Scientist: Which surface does this 67-residue minibinder cover on its target, fatty acid binding protein 6 from Percomorphaceae?

The target sequence is MKFAGKYELESQSNYEEFLEAIDLVNAKTEHKVVTEVVQDGNDFTWTQSIPNWSWTNKFTVGQECELLTMKNIKFKALVTLENGKLSIPFPQYLFTAEIIDDKLVMTCVTPGEKGVTFRRVNKRI

The starting binder is GPLLNQEELQKAFNRAFDAAEAAGLLKPFRVDAKKVRELIRKEFPDYSEDQIDQILAIFVQFGPQEQ

Co-folded model of the target and the binder:
């Protein structure tokens, strides 16, 4: 099971991560994002959580599925998996995920010629 | 006051998200934590700082994912 497991956020790169390091209140938070992936063949349950809040999507690779935004708003998307990279077209960005050196690497890219990229590296726990 | 449970936190986050969007504070994957915190205080004047921290944590850890 290539994606299955539990992961804890290890690092991320974006403008807000730099601001977080400067803002001691936010940089000292004990809330580590946990990602849990349950995978059975092409069937996935993907959960991201912090204390008292979680965001879960269930989908099947290769099929158009009903997914939820972080506001619990429904949308439909075709989830693909090619060359070990999972792709989910959210309404405002393309989400991708892959395993690199046993870590879950997640990326969000906005559309456009020079889309904004947000990247998270998550260690297996 | 006690921390918000998942249902309460989801509703509060959605309301804060809508207010932040209306105020022009949402950029893809970029959160001005100080401005968003002040907006949350305005939207929920009776919430404790711990409850405000719960809402802000969703903004900070997950960033705006929808517009």
């Amino acid at each position: 099971m290539k994606f299955a497991g539990k992961y804890e956020l290890e690092s991320q790169s974006n403008y807000e991560e730099f601001l977080e390091a400067i803002d001691l209140v936010n940089a000292k938070t004990e809330h580590k994002v946990v990602t849990e992936v349950v995978q059975d063949g092409n069937d996935f349950t993907w959960t991201q959580s912090i204390p008292n809040w979680s965001w879960t999507n269930k989908f099947t690779v290769g099929q158009e599925c009903e997914l939820l935004t972080m506001k619990n708003i429904k949308f439909k998307a075709l989830v693909t998996l090619e060359n070990g990279k999972l792709s989910i077209p959210f309404p405002q960005y393309l989400f991708t995920a892959e395993i690199i050196d046993d870590k879950l690497v997640m990326t969000c890219v906005t559309p456009g010629e020079k889309g904004v990229t947000f990247r998270r590296v998550n260690k297996r726990i | 006051g006690p921390l918000l449970n998942q249902e309460e936190l989801q509703k509060a986050f959605n309301r804060a998200f809508d207010a932040a969007e209306a105020a022009g504070l949402l950029k893809p994957f970029r959160v001005d934590a100080k401005k968003v915190r002040e907006l949350i205080r305005k939207e929920f004047p009776d919430y404790s700082e711990d409850q405000i921290d719960q809402i802000l944590a969703i903004f900070v850890q997950f960033g705006p994912q929808e517009q």

Colleague: It covers a largely hydrophobic patch of strands and loops. The binder's first helix lies against target Trp53, Met70 and Lys71, while its third helix reaches target Val33, Ile50 and Trp53. None of these binders has been made or assayed; structures and outcomes alike are computed. Each design is compared with the template, the best binder so far.

Scientist: Does binding rise after swapping binder Ile55 to Val and Gln61 to Asn?

Colleague: Yes, predicted binding rises, and both swaps enter the template. Position 61 still touches target Val33, but the shorter amide trades a backbone hydrogen bond to target Arg120 for a bond to the backbone of target Thr29. Position 55 has no lasting contact either way, though neither swap can take sole credit.

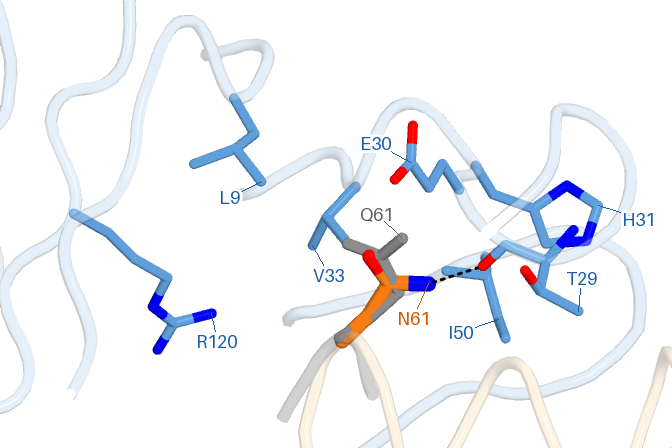
Gln61 to Asn is shown with the old side chain gray, the new one orange, and target residues, including Thr29, Val33 and Arg120, blue. The close-ups each come from a single predicted structure, whose polar contacts are dashed; the discussion ignores those that don't recur across predictions.

Scientist: Is Gln54 to His expected to enhance or reduce affinity?

Colleague: It is expected to enhance it, and His54 is kept. Glutamine only grazes target Asn52, whereas histidine rests against target His31 and hydrogen-bonds to the backbone of target Pro51. A ring that can both pack and bond probably suits this spot, although the binder also shifts.

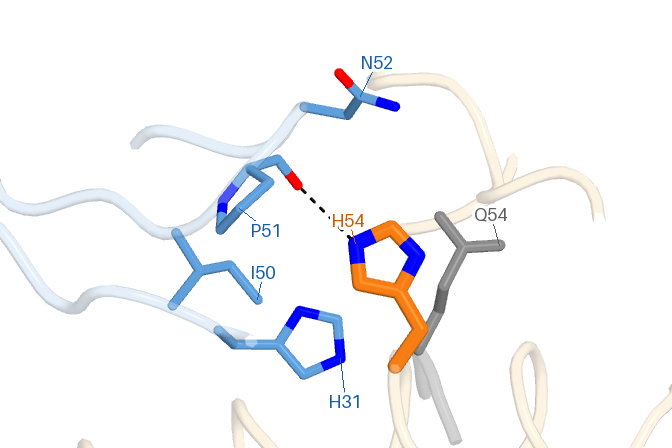
Gln54 to His is shown near target His31, Pro51 and Asn52.

Scientist: Does Leu4 to Ala strengthen or weaken binding?

Colleague: It is predicted to weaken it greatly. The backbone of Leu4 hydrogen-bonds to target Asn52, which alanine hardly reaches. Binder Gln6 also loses its bond there, though binder Leu3 gains one. Leucine may help hold this stretch in register.

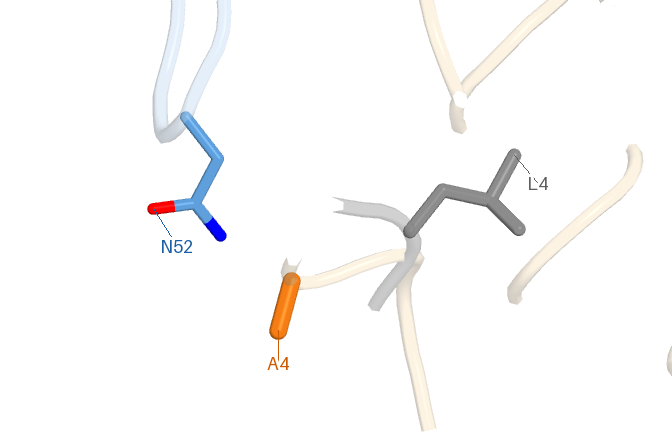
Leu4 to Ala is shown beside target Asn52, with the old binder overlaid on the new pose.

Scientist: Do His54 to Gln and Asn61 to Gln leave the target bound more firmly?

Colleague: No, far less firmly in the prediction. Restoring these glutamines recovers the bond to target Arg120 but gives up histidine's contacts with target His31 and Pro51, and the binder moves. That fits the earlier gain from His54, without separating out position 61.

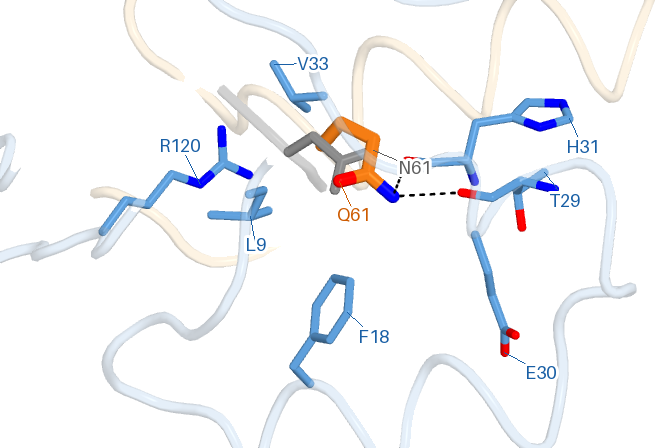
Asn61 to Gln is shown near target Thr29, Val33 and Arg120.

Scientist: Does Glu66 to Ile make a better or a worse binder?

Colleague: A better one, as modelled, so Ile66 joins the template. Glutamate hydrogen-bonds to target Thr69 and Gln92 and touches target Lys71, while isoleucine merely brushes target Met70 and Lys71. Those contacts do not explain the gain. It may come from the binder resettling, which brings its Asp53, Val60 and Pro64 against target Thr29, Val25 and Tyr93, respectively.

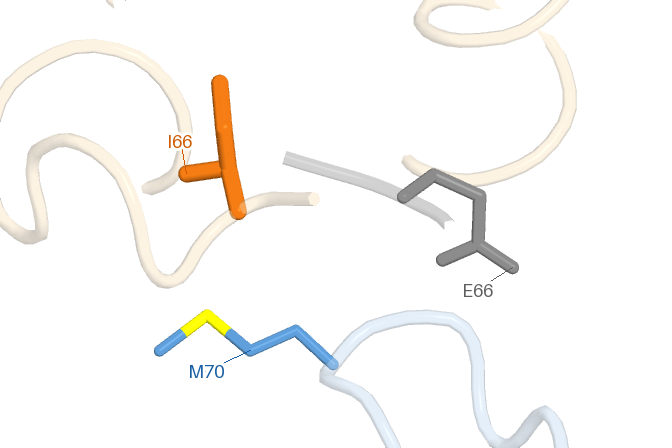
Glu66 to Ile is shown beside target Met70, with the old binder overlaid on the new pose.

Scientist: Does binding rise with Gln10 to Ile plus Ala57 to Ser?

Colleague: No, predicted binding falls sharply. Gln10 hydrogen-bonds to target Trp53 and the backbone of target Met70; isoleucine can only lean on the tryptophan. Position 57 touches target Thr29 either way. The lost bonds are a plausible cause, but serine may contribute.

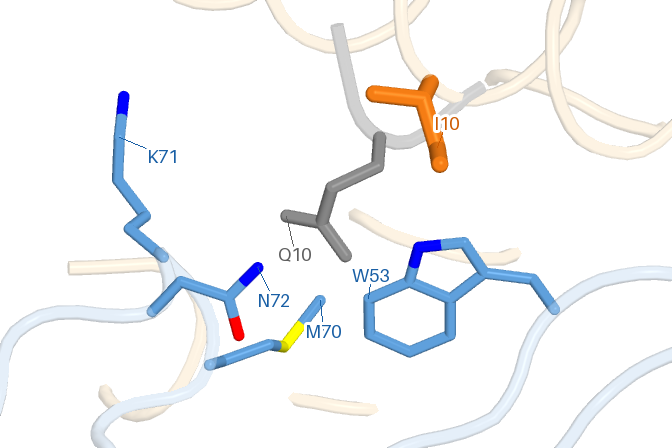
Gln10 to Ile is shown with target Trp53, Met70 and Lys71.

Scientist: Would Phe62 to Ile enhance or reduce affinity?

Colleague: A large reduction is expected. Phe62 sits among target Val33, Ile50, Trp53 and Met70. Isoleucine touches these and others, but the binder shifts, losing contacts with target Val25 and Thr29. This hydrophobic pocket seems sensitive to shape.

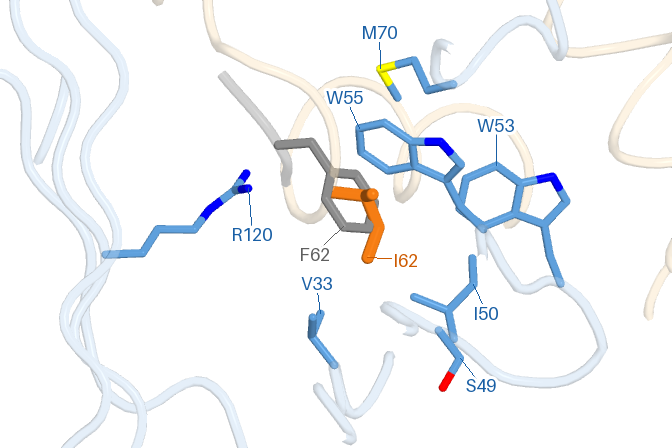
Phe62 to Ile is shown among target Val33, Ile50, Trp53 and Met70.

Scientist: Does the design with Phe62 to Trp and Ile66 to Tyr bind more strongly or more weakly?

Colleague: Much more weakly, by prediction. Tryptophan keeps the pocket contacts and adds a hydrogen bond to target Gln48, while tyrosine, like isoleucine, only skims the surface. Binder Pro64 leaves target Tyr93 as the pose changes, perhaps because of extra bulk at either position.

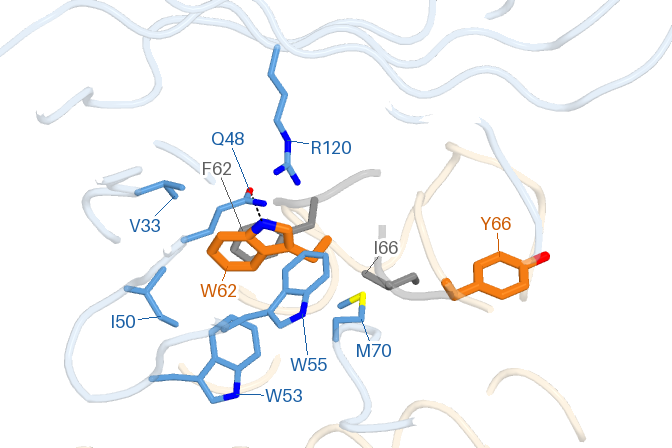
Phe62 to Trp and Ile66 to Tyr are shown with target Gln48, Trp53 and Met70.

Scientist: With Ile66 to Phe alone, is the target held more firmly?

Colleague: No, the computed hold is much looser. The ring makes fuller contact with target Met70, but binder Phe13 parts from target Lys71, and binder Pro64 from target Tyr93. An aromatic here may gain local packing at its neighbours' expense.

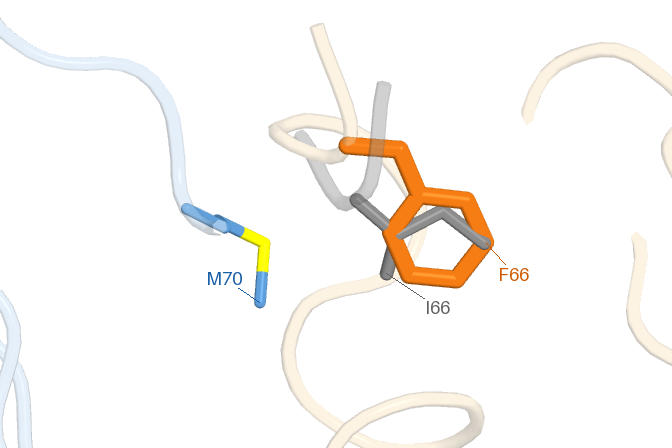
Ile66 to Phe is shown beside target Met70.

Scientist: Is the binder better or worse with Gly63 to Tyr?

Colleague: It is predicted to be far worse. Glycine scarcely meets target Phe18 and Phe118. Tyrosine lies against that Phe18 and gains a backbone bond to target Arg120, but binder Pro64 loses target Tyr93 and Thr110. The loop probably needs glycine's small size or flexibility.

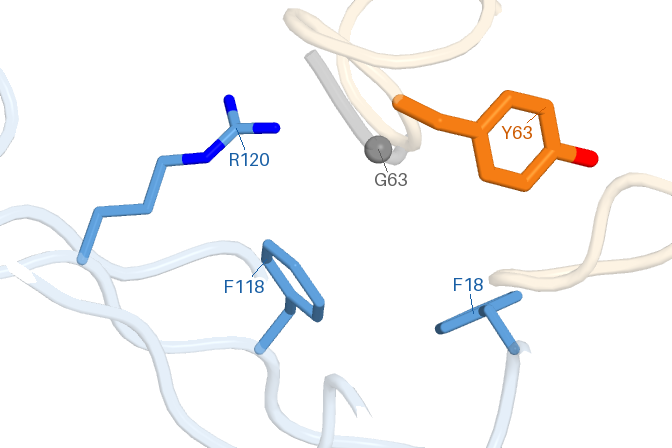
Gly63 to Tyr is shown with target Phe18, Phe118 and Arg120.

Scientist: Does binding rise after Phe29 to Tyr and Phe62 to Met?

Colleague: No, modelled binding drops steeply. Position 29 keeps target Thr110 but loses target Phe18 and Pro111, while position 62 exchanges target Ile50 for Gln48. Either the added hydroxyl or the flexible methionine could spoil hydrophobic packing.

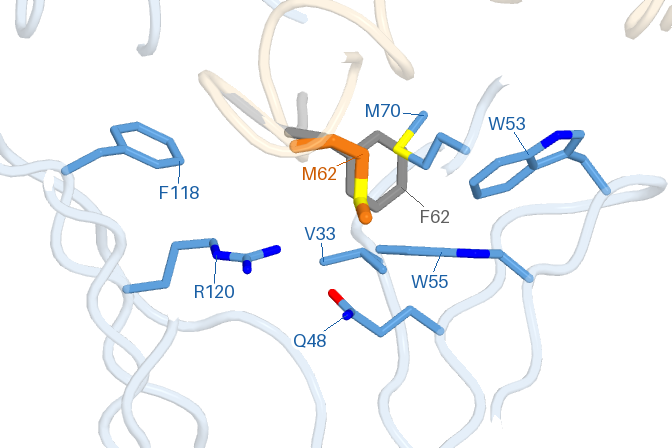
Phe62 to Met is shown among target Val33, Gln48, Trp53 and Met70.

Scientist: Is Pro64 to Met affinity-enhancing or affinity-reducing?

Colleague: It is expected to be strongly reducing. Proline nestles among target Phe18, Tyr93, Cys108, Thr110 and Phe118, whereas methionine finds no stable partner. The compact, rigid ring likely both fills this hollow and shapes the loop.

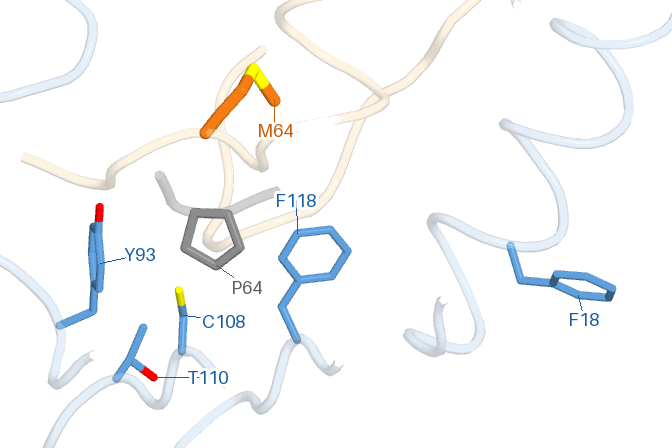
Pro64 to Met is shown with target Phe18, Tyr93, Cys108, Thr110 and Phe118.

Scientist: Do Gln6 to Tyr and Lys34 to Met strengthen or weaken binding?

Colleague: Neither; predicted binding stays about the same, and the template is unchanged. Tyrosine keeps the backbone bond to target Asn52 and the contact with target Trp53, but drops the bond to target Ser54. Methionine loses lysine's contact with target Leu24. Together, these losses appear tolerable.

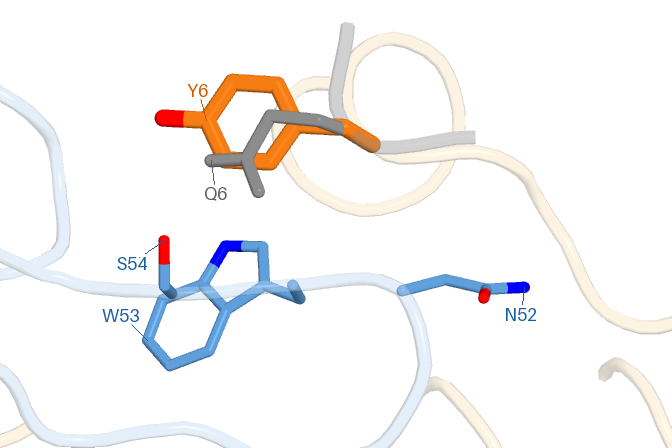
Gln6 to Tyr is shown beside target Asn52, Trp53 and Ser54.

Scientist: Does Arg37 to Pro give a firmer hold than the template has?

Colleague: No, a far weaker one is predicted. Arginine only grazes target Leu24 and Thr29, and proline has no persistent contact. Lacking a backbone NH, proline may distort the binder's second helix, which could explain why its distant Pro64 and Gln65 lose contacts.

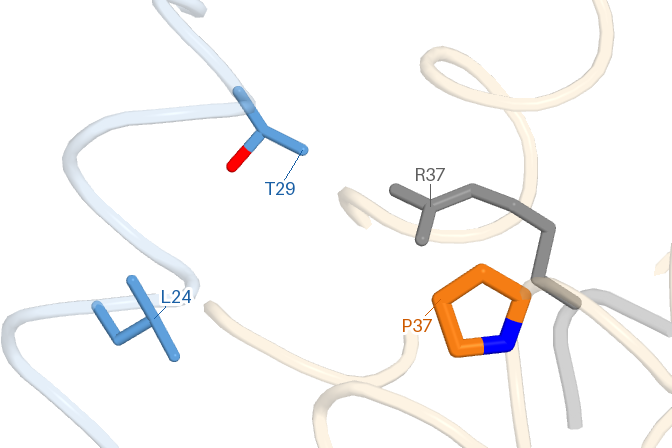
Arg37 to Pro is shown near target Leu24 and Thr29.

Scientist: Does Gln65 to Thr yield a better or a worse binder?

Colleague: A much worse one, as computed. Glutamine hydrogen-bonds to target Gln48 and Arg120 while lying against target Trp55, Met70, Tyr93 and Cys108. Threonine retains only the last two partners, and the binder shifts. It is probably too short to reach the polar pair.

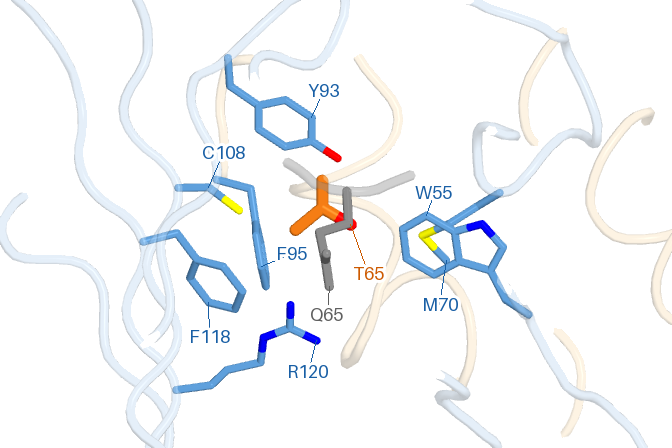
Gln65 to Thr is shown among target Trp55, Tyr93, Cys108 and Arg120.

Scientist: Does binding rise after Arg30 to Lys?

Colleague: No, predicted binding stays flat, so Arg30 remains. Its salt bridge with target Glu20 gives way to lysine's packing against target Glu17 and Phe18, suggesting that this charge pair is replaceable.

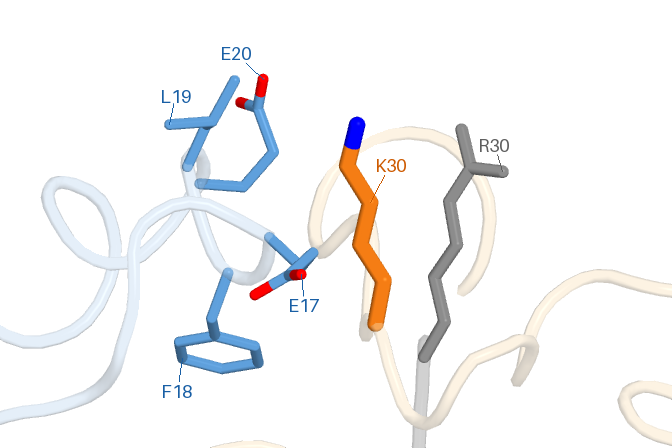
Arg30 to Lys is shown near target Glu17, Phe18 and Glu20.

Scientist: Which design comes out best overall?

Colleague: The one carrying Gln54 to His, Ile55 to Val, Gln61 to Asn and Glu66 to Ile. It is predicted to bind far better than the starting binder, with a confidently modelled interface.

Its sequence is GPLLNQEELQKAFNRAFDAAEAAGLLKPFRVDAKKVRELIRKEFPDYSEDQIDHVLAIFVNFGPQIQ

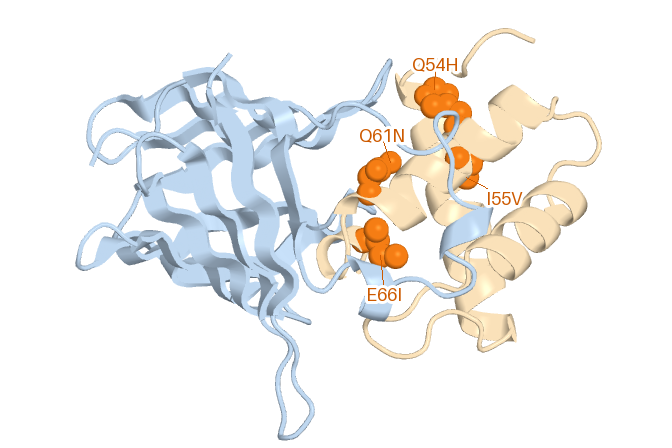
The final complex is shown with the target pale blue, the binder pale orange, and side chains that differ from the start as orange spheres.

Scientist: What does this target want from a binder?

Colleague: The predictions favor a closely fitted segment at binder positions 62 to 65: phenylalanine in the pocket by target Trp53, then glycine, proline against target Tyr93, and glutamine reaching target Gln48 and Arg120. They also favor binder Leu4 beside target Asn52, histidine at 54 and isoleucine at 66. Support for binder Gln10, Phe29 and Asn61 is less direct, coming from paired swaps, while binder positions 6, 30 and 34 seem tolerant.

They disfavor proline at binder position 37, bulk at 63, a shortened side chain at 65, aromatics at 66, and the replacements tried for Phe62 and Pro64. Extra contacts at one residue tend not to pay when they unseat the rest of that loop.